Nanobody design against a molluscan FHA domain-containing protein

Target, an FHA domain-containing protein from Mollusca: MLFMGREECDIVVKSQTVDKRHAVITFDHYLDKFKIKDLSTVNGTYVNDARIHDQEYVALDHMDSLRLGYDILFEIIHTIQEWMS

Starting nanobody (numbered sequentially, as is the target): QVQLVESGGGLVQPGGSLRLSCAASGFTFSKSQMNWYRQVPGQGLEWVTSISSRGRTLYADSVKGRFTVSRDNPKSTVSLQMNSLKPEDTGVYYCMAFIIGRVIEAHWGQGTQVTVSS

Computed backbone of the complex, before any changes:
């Protein structure tokens, strides 16, 4: 599990629009896919411009855009995999 | 130290074109996501377009088909070609860099004024 948020997370996004603990990324070994879940945030989590429901995991593919609050991040899966290698 | 310097703003008639440029220094430009934002008078800061380190682009609906973002990694520059300009495109345009890592932080330029007026 990789936590994303404004502070004290595995991936820190320094923005006032992002909650301290904003989202979590996990890997589903059965589906061989990364998934993201919003942590009931004020400004929301968006995958390809669609707001995801809080506390529900949504698939996150390599080419997807991710928005935390008002901050758009492209290709975050590529970035995560680059750090782990 | 990170520096972003925008240029290319000015006064243009409706239907005209401008090309903005953003010169970057002090970080690994090829590993950054670059973004354009604008401050419209009487409104908040509005996202315009982004370009990933790999060259993928995304545009706000209000500018799709009229604006083109591009990057030149050897020259550490990002450019915004603005065509078919409208009065509502008037504002201060800011270049912003996300330096991608475990800590992602926005770095902002000082902005360049674009005025579209007859």
């Amino acid at each position: 599990m990789l936590f994303m948020g404004r502070e004290e997370c595995d991936i820190v996004v320094k923005s006032q629009t992002v909650d301290k603990r904003h989202a979590v990324i996990t890997f589903d070994h059965y589906l061989d896919k990364f998934k993201i879940k919003d942590l009931s945030t004020v400004n929301g989590t968006y995958v390809n411009d669609a707001r995801i429901h809080d506390q529900e995991y949504v698939a996150l593919d390599h080419m997807d855009s991710l928005r935390l609050g008002y901050d758009i991040l492209f290709e975050i899966i590529h970035t995560i995999q680059e750090w782990m290698s | 130290q990170v520096q972003l310097v925008e240029s290319g703003g000015g006064l243009v008639q409706p239907g005209g074109s401008l090309r903005l440029s953003c010169a970057a220094s002090g970080f690994t430009f090829s590993k950054s996501q670059m973004n354009w934002y604008r401050q419209v008078p009487g409104q908040g800061l509005e996202w315009v377009t982004s370009i990933s380190s790999r060259g993928r682009t995304l545009y706000a609906d209000s500018v799709k088909g009229r604006f083109t973002v591009s990057r030149d990694n050897p020259k550490s520059t990002v450019s915004l070609q603005m065509n078919s300009l409208k009065p509502e495109d008037t504002g201060v345009y800011y270049c912003m860099a996300f330096i991608i890592g475990r800590v992602i932080e926005a770095h902002w330029g000082q902005g360049t004024q674009v005025t579209v007026s007859s």

All structures and changes in binding here are predictions, not measurements.

Step 1. The starting binder takes Thr57→Ile, Phe98→Trp and Arg102→Met. On the target, Thr57 grazes Phe74, Phe98 rests against Asp71 and Leu73, and Arg102 meets Trp83 while pairing backbones with Val12. The swaps loosen the predicted grip, so the starting design remains the parent. The variant cannot be placed reliably, which leaves the cause open.

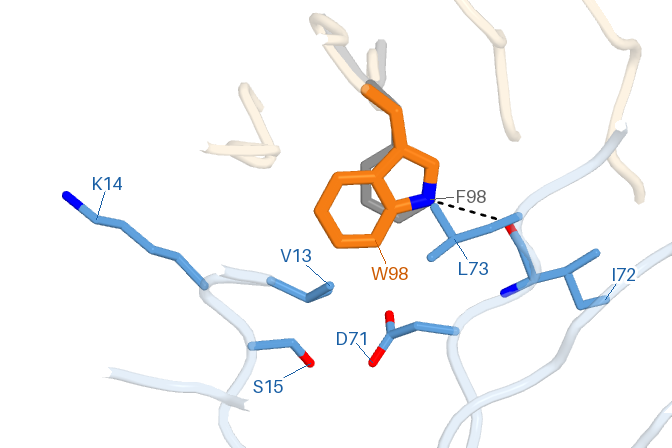
Phe98→Trp, with the old side chain gray, the new one orange, and target residues including Asp71 and Leu73 blue. Each close-up shows one of several predicted models, with close polar atoms joined by dashes; the text goes by what most predictions agree on, which may be fewer bonds.

Step 2. Arg56→Asn replaces a residue that forms a salt bridge with target Glu75 and hydrogen-bonds to the Met63 backbone; Phe98→Tyr alters the ring against target Asp71 and Leu73. Basically, the pair pushes predicted binding sharply upward, giving a new parent. Asn56 hydrogen-bonds to Glu75, as does binder Ser52, and Tyr98 bonds to Asp71 while still touching Leu73. Neutral donors seem to suit these carboxylates, though neither swap is isolated.

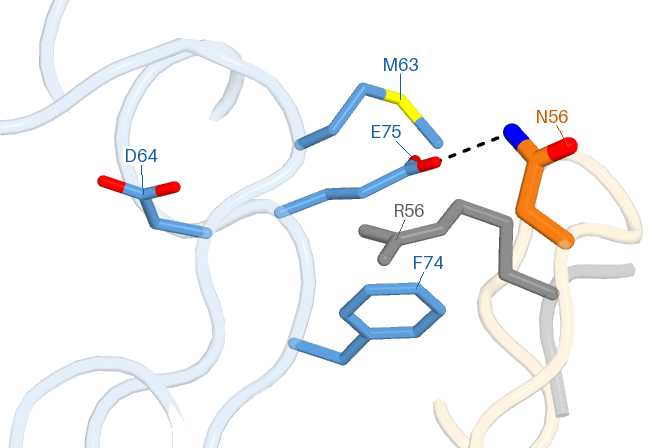
Arg56→Asn beside target Met63, Phe74 and Glu75.

Step 3. Tyr98→Glu and Ile104→Asp change CDR3, where Tyr98 bonds to target Asp71 and Ile104 lies against target Val13 and Leu73. This sequence is predicted to bind far more loosely and is dropped. No dependable complex emerges, plausibly because the new carboxylates face nonpolar side chains and an acid.

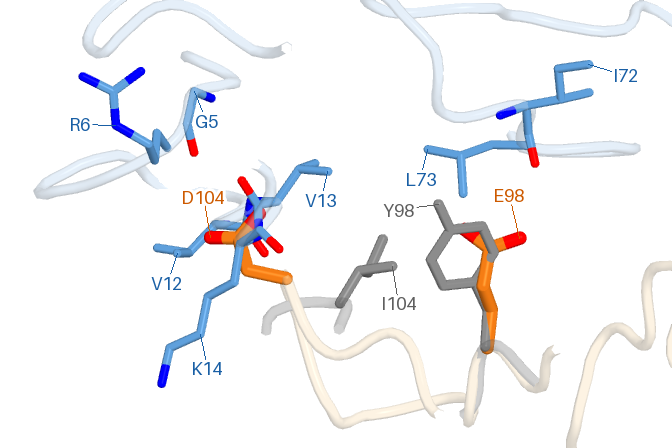
Ile104→Asp and Tyr98→Glu overlaid on the parent's pose, near target Val13, Lys14 and Leu73.

Step 4. The binder is altered by Gln33→Phe in CDR1 and Arg54→Lys in CDR2. Gln33 hydrogen-bonds to the target backbone at Ile72 and Phe74; Arg54 touches target Glu75 and His78. The modelled grip is greatly loosened, and the parent stays. The binding mode is uncertain. Phenylalanine cannot make glutamine's side-chain hydrogen bonds, which may contribute.

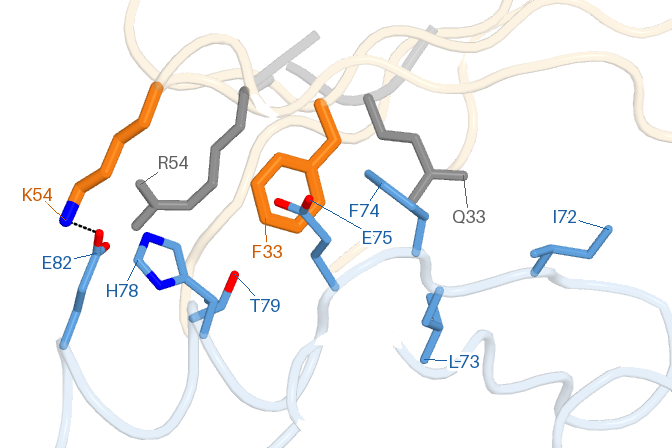
Gln33→Phe and Arg54→Lys with target Ile72, Phe74, Glu75 and His78.

Step 5. The swaps are Asn56→Arg, Leu58→Tyr and Ile104→Tyr. On the target, Asn56 bonds to Glu75, Leu58 covers Phe74, and Ile104 meets Val13 and Leu73. Together they push computed binding downward and are set aside. Tyr58 bonds to Glu75 and Tyr104 reaches target Ile11 and Thr79, but Arg56 touches only target Met63 and binder Ser52 loses packing. Those CDR2 losses may outweigh the gains.

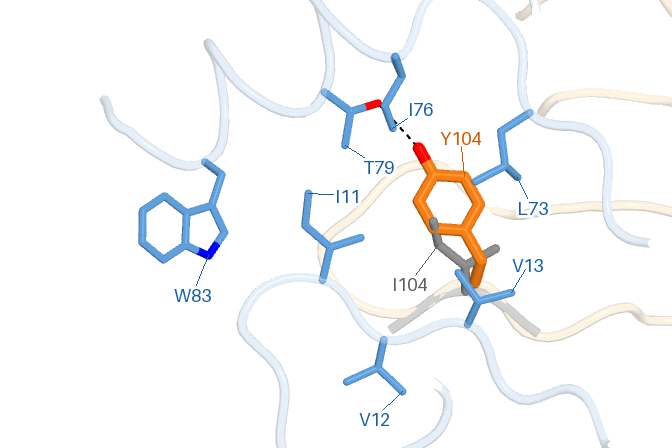
Ile104→Tyr among target Ile11, Val13, Leu73 and Thr79.

Step 6. Ser52→Tyr and Leu58→Ser replace residues lying against target Phe74, with Ser52 also bonded to target Glu75. The resulting sequence is expected to bind much more loosely and is discarded. Tyr52 only brushes the target, Ser58 makes no lasting contact, and binder Gln33 loses its bond to Phe74. Position 52 may lack room for a ring.

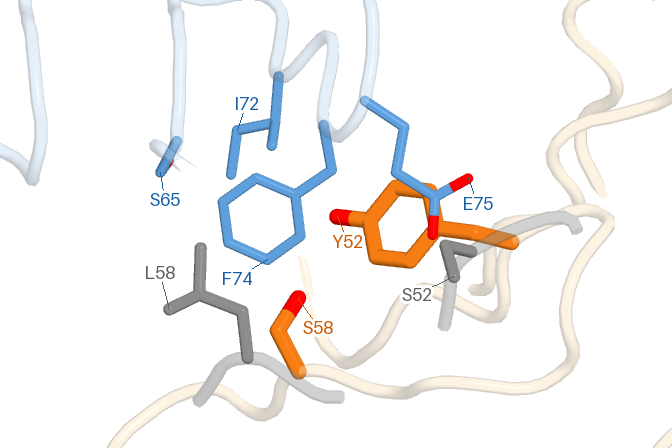
Ser52→Tyr and Leu58→Ser near target Ile72, Phe74 and Glu75.

Step 7. The binder receives Arg54→Tyr, Leu58→Tyr and Ile104→Tyr. On the target, Arg54 touches Glu75 and His78, Leu58 touches Phe74, and Ile104 touches Val13 and Leu73. The predicted grip tightens, and this becomes the parent. Tyr54 hydrogen-bonds to target Glu82 and Tyr58 to Glu75, while Tyr104 extends to target Ile11 and Ile76, probably filling that nonpolar patch better. Step 5 shares the swaps at 58 and 104, so keeping Asn56, adding Tyr54, or both make the difference.

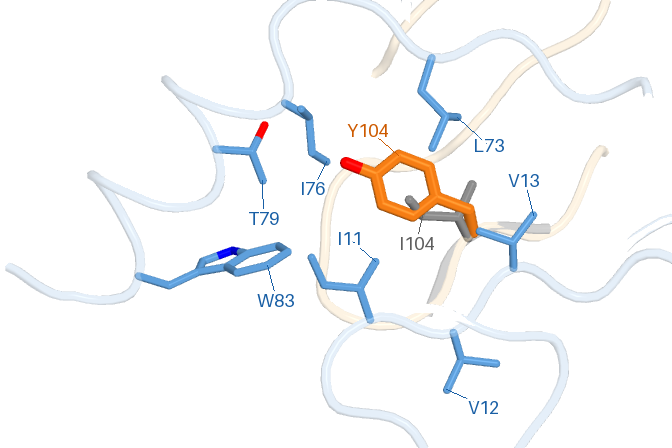
Ile104→Tyr among target Ile11, Val13, Leu73 and Ile76.

Step 8. Asn56→Arg and Tyr98→Lys replace the hydrogen-bond partners of target Glu75 and Asp71, respectively. Basically, they drive predicted binding far downward, and the parent stands. No trustworthy pose results. Opposite charge alone seems insufficient near these acids, perhaps because shape and packing matter too.

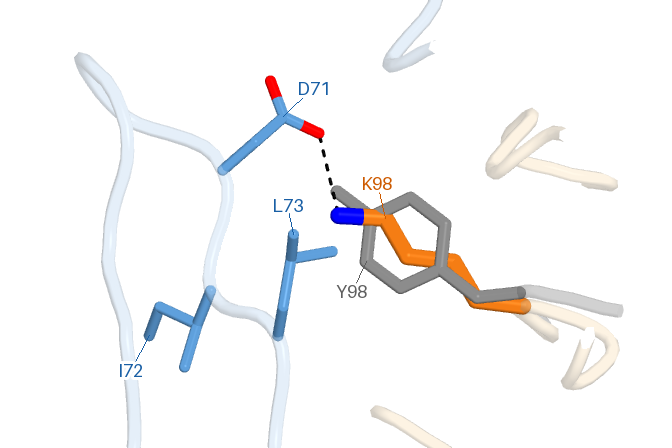
Tyr98→Lys beside target Asp71, Ile72 and Leu73.

Step 9. Gln33→Pro changes the residue bonded to the target's Ile72 and Phe74 backbone, and Arg102→His the one against target Trp83. The sequence containing them binds far more loosely in the prediction and is not kept. Its placement is unresolved. Proline lacks the side-chain amide and could distort CDR1, although histidine may share responsibility.

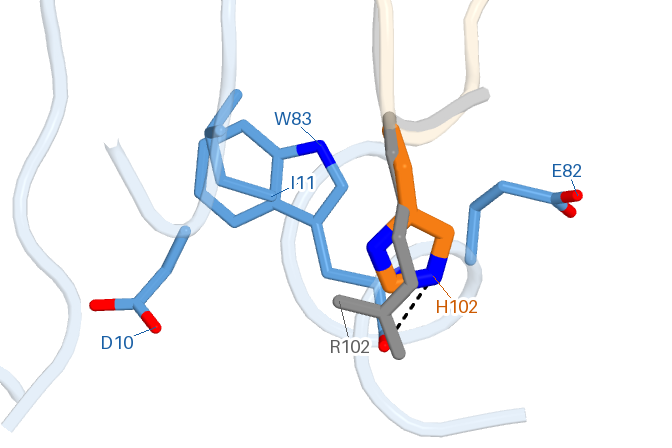
Arg102→His near target Asp10, Glu82 and Trp83.

Step 10. The binder is altered by Tyr54→Lys and Tyr104→Ile. Tyr54 contacts target His78 and Glu82; Tyr104 spans target Ile11, Val13, Leu73 and Ile76. The computed grip loosens, so both tyrosines stay. Lys54 keeps His78 without bonding to Glu82, and Ile104 retains the backbone pairing but leans only on target Leu73 and Trp83. Either loss could account for the decline.

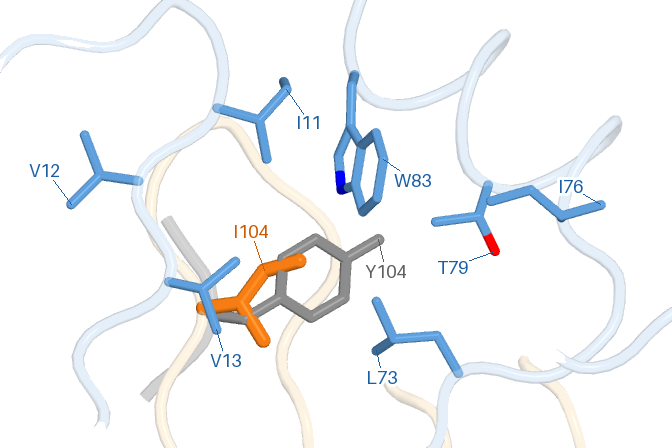
Tyr104→Ile with target Ile11, Leu73, Ile76 and Trp83.

Step 11. Asn56→Arg, Tyr58→Pro and Arg102→Ala come together. Asn56 and Tyr58 each touch target Met63 and bond to Glu75, while Arg102 rests on target Trp83. These swaps push modelled binding steeply downward and are dropped. With no reliable structure, stripped side chains and a proline-strained backbone are only possible explanations.

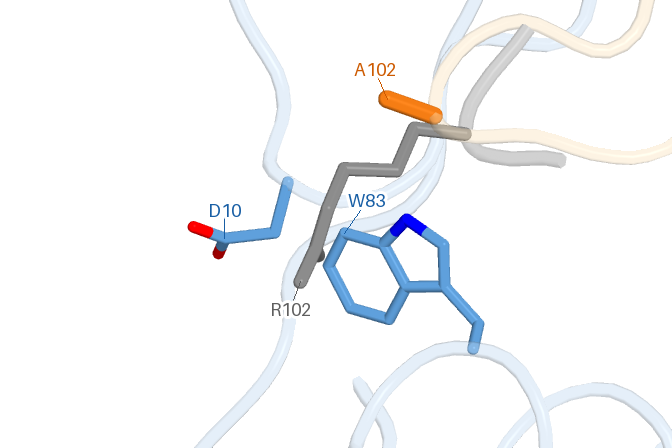
Arg102→Ala beside target Asp10 and Trp83.

Step 12. Asn56→Ser and Tyr58→Phe trim side chains that hydrogen-bond to target Glu75. This sequence is predicted to bind much more loosely, leaving the parent in place. Both new residues still touch target Met63, and Phe58 still covers target Phe74, but neither reaches Glu75. Losing polar partners for that carboxylate is a likely cost.

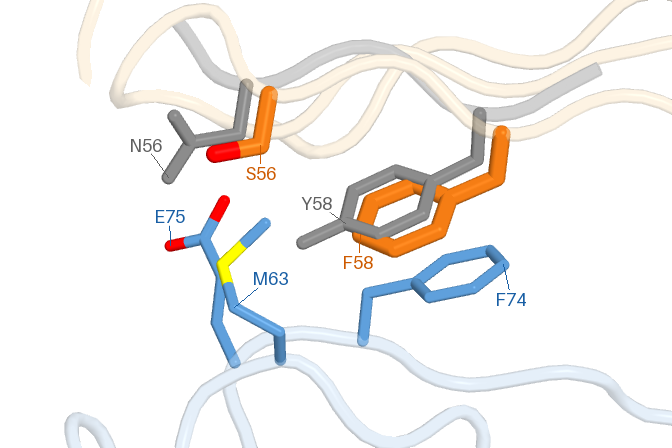
Tyr58→Phe and Asn56→Ser with target Met63, Phe74 and Glu75.

Step 13. The binder takes Gln33→Pro, Asn56→Arg and Tyr58→Ala. Gln33 holds the target backbone at Ile72 and Phe74, and the others bond to target Glu75. The expected grip slackens greatly, and the parent stays. No convincing arrangement is found, perhaps because hydrogen bonds from CDR1 and CDR2 are disturbed at once.

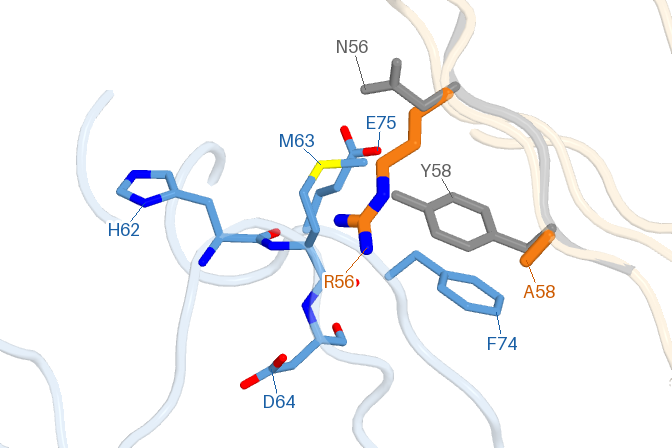
Asn56→Arg and Tyr58→Ala overlaid on the parent's pose, near target Met63, Phe74 and Glu75.

Step 14. Arg102→Pro and Val103→Thr alter CDR3 neighbours, the first against target Trp83, the second against target Val12 and Lys14. Basically, they send predicted binding far downward and are discarded. Thr103 keeps valine's contacts, and Pro102 preserves the backbone bond to Val12 but leaves Trp83. Binder Asn56 and Tyr58 also lose target Met63, suggesting that the disturbance spreads beyond CDR3.

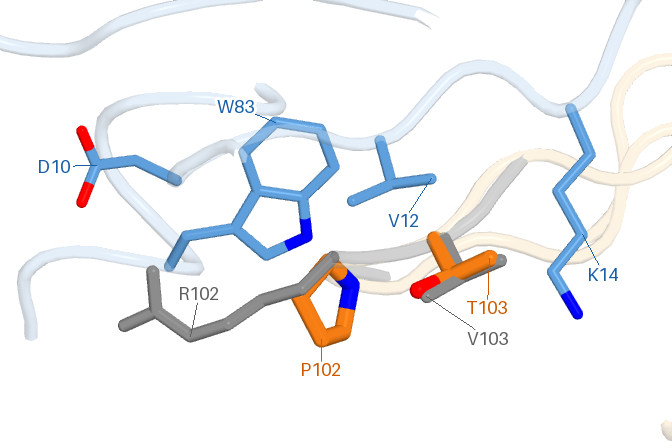
Arg102→Pro and Val103→Thr beside target Val12, Lys14 and Trp83.

Step 15. Tyr58→Arg replaces the ring on target Met63, Phe74 and Glu75, and Tyr104→Glu the ring among target Ile11, Val13, Leu73 and Ile76. The sequence carrying both is computed to bind far more loosely and is set aside. It cannot be positioned with confidence. As in step 3, an acid at 104 probably suits its nonpolar surroundings poorly.

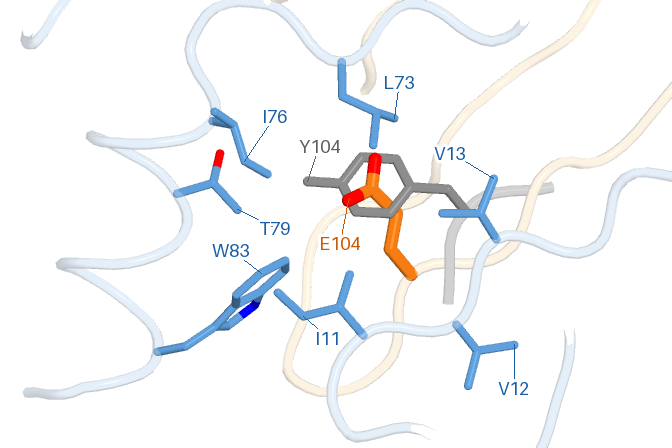
Tyr104→Glu among target Ile11, Val13, Leu73 and Ile76.

Step 16. The binder is altered by Gln33→Tyr, Tyr58→Ala and Val103→Thr. On the target, Gln33 bonds to the Ile72 and Phe74 backbone, Tyr58 contacts Met63, Phe74 and Glu75, and Val103 meets Val12 and Lys14. The predicted grip stays about as it was, and the parent is retained. Ala58 merely skims Ile72, but Tyr33 lies against target Leu73 and Phe74 and keeps the bond to the latter's backbone, which phenylalanine's ring could not supply. That, with added packing from binder Ser52 and Tyr54, may compensate.

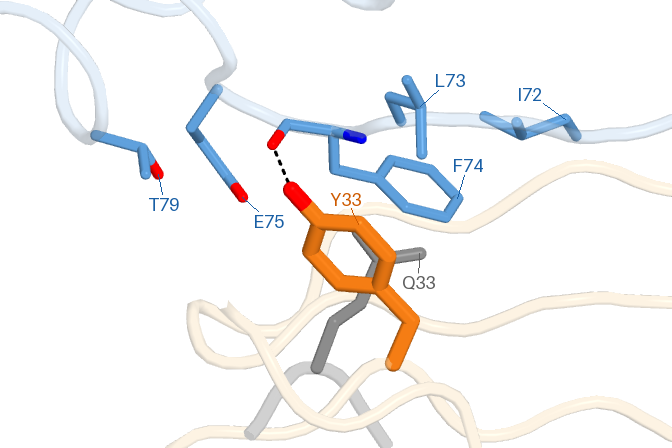
Gln33→Tyr beside target Ile72, Leu73 and Phe74.

Step 17. Gly101→Ser changes a residue without persistent target contact, and Glu105→Lys one that touches target Lys14. The pair pushes computed binding strongly downward and is dropped. No clear pose emerges. Lys105 might repel Lys14, or the loop might need glycine's backbone freedom.

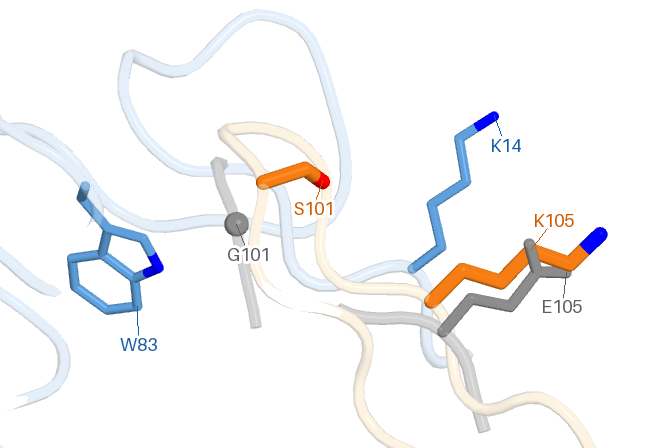
Glu105→Lys and Gly101→Ser with target Lys14 and Trp83.

Step 18. Asn56→Val replaces a hydrogen-bond donor to target Glu75, and Tyr104→Phe modifies the ring beside target Ile11 and Leu73. This sequence is modelled to bind much more loosely, so the parent stands. Phe104 reproduces tyrosine's contacts, whereas Val56 touches only target Met63. Binder Ser52 and Tyr58 also stop bonding to Glu75, although Ser53 starts. The contacts point toward CDR2, without excluding a role for the hydroxyl at 104.

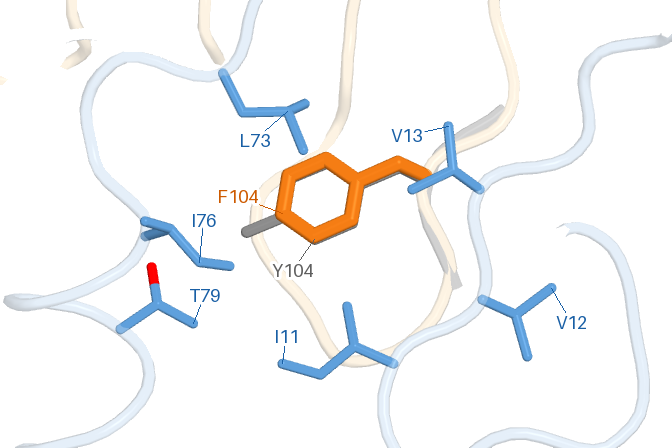
Tyr104→Phe among target Ile11, Val13, Leu73 and Ile76.

Step 19. The binder receives Ser52→Thr and Ile99→Glu. Ser52 hydrogen-bonds to target Glu75, while Ile99 has no consistent target contact. The predicted grip is greatly tightened, and both swaps are kept. Thr52 rests against Glu75 and binder Ser53 bonds to it through backbone and side chain, while Asn56 lets go of it. Glu99 makes no stable contact either. The rearrangement may help, but Ser53 also bonds in step 18, so contacts do not fully explain the gain.

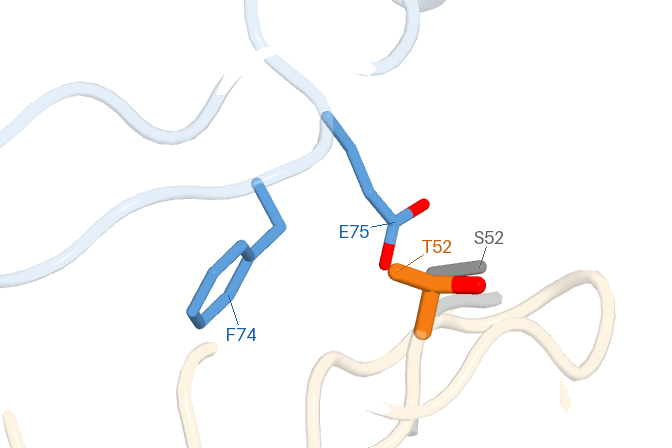
Ser52→Thr beside target Phe74 and Glu75.

The best design overall comes from step 19 and is predicted to bind far better than the start, with a confidently modelled interface. It carries Ser52→Thr, Arg54→Tyr, Arg56→Asn, Leu58→Tyr, Phe98→Tyr, Ile99→Glu and Ile104→Tyr.

Final sequence: QVQLVESGGGLVQPGGSLRLSCAASGFTFSKSQMNWYRQVPGQGLEWVTSITSYGNTYYADSVKGRFTVSRDNPKSTVSLQMNSLKPEDTGVYYCMAYEIGRVYEAHWGQGTQVTVSS

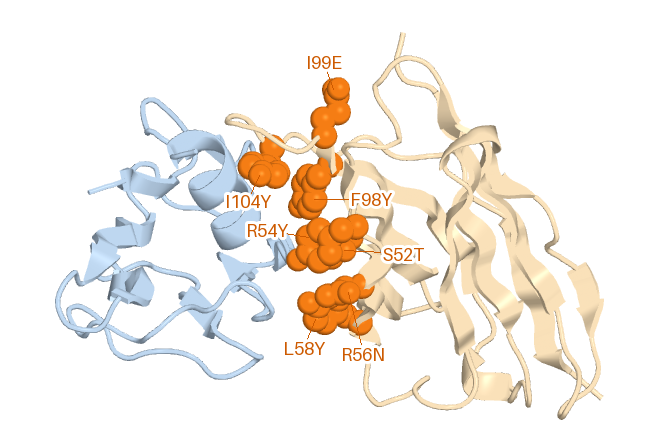
The final complex, with the target pale blue, the binder pale orange, and side chains that differ from the start as orange spheres.

The predictions favor a CDR3 that pairs its backbone with target Val12 and Lys14 through positions 102 and 104. Around that pairing, Tyr104 covers target Ile11, Val13, Leu73 and Ile76, Arg102 lies on target Trp83, and Tyr98 offers a ring to Leu73 and a hydroxyl to target Asp71.

In CDR2 they favor neutral hydrogen-bond donors around target Glu75: small ones at 52 and 53, asparagine at 56, and tyrosines at 54 and 58, whose rings meet target His78 and Phe74. Tyr58 appears dispensable in one combination. Framework Trp47 and Ser50 also cover Phe74, and binder position 33 does best with a side chain able to hydrogen-bond to its backbone.

Designs fare worse in prediction when they include acids at 98 or 104, lysine at 98 or 105, arginine, serine or valine at 56, a ring at 52, or proline at 33, 58 or 102. Every step combines swaps, so these single-position preferences remain inferences.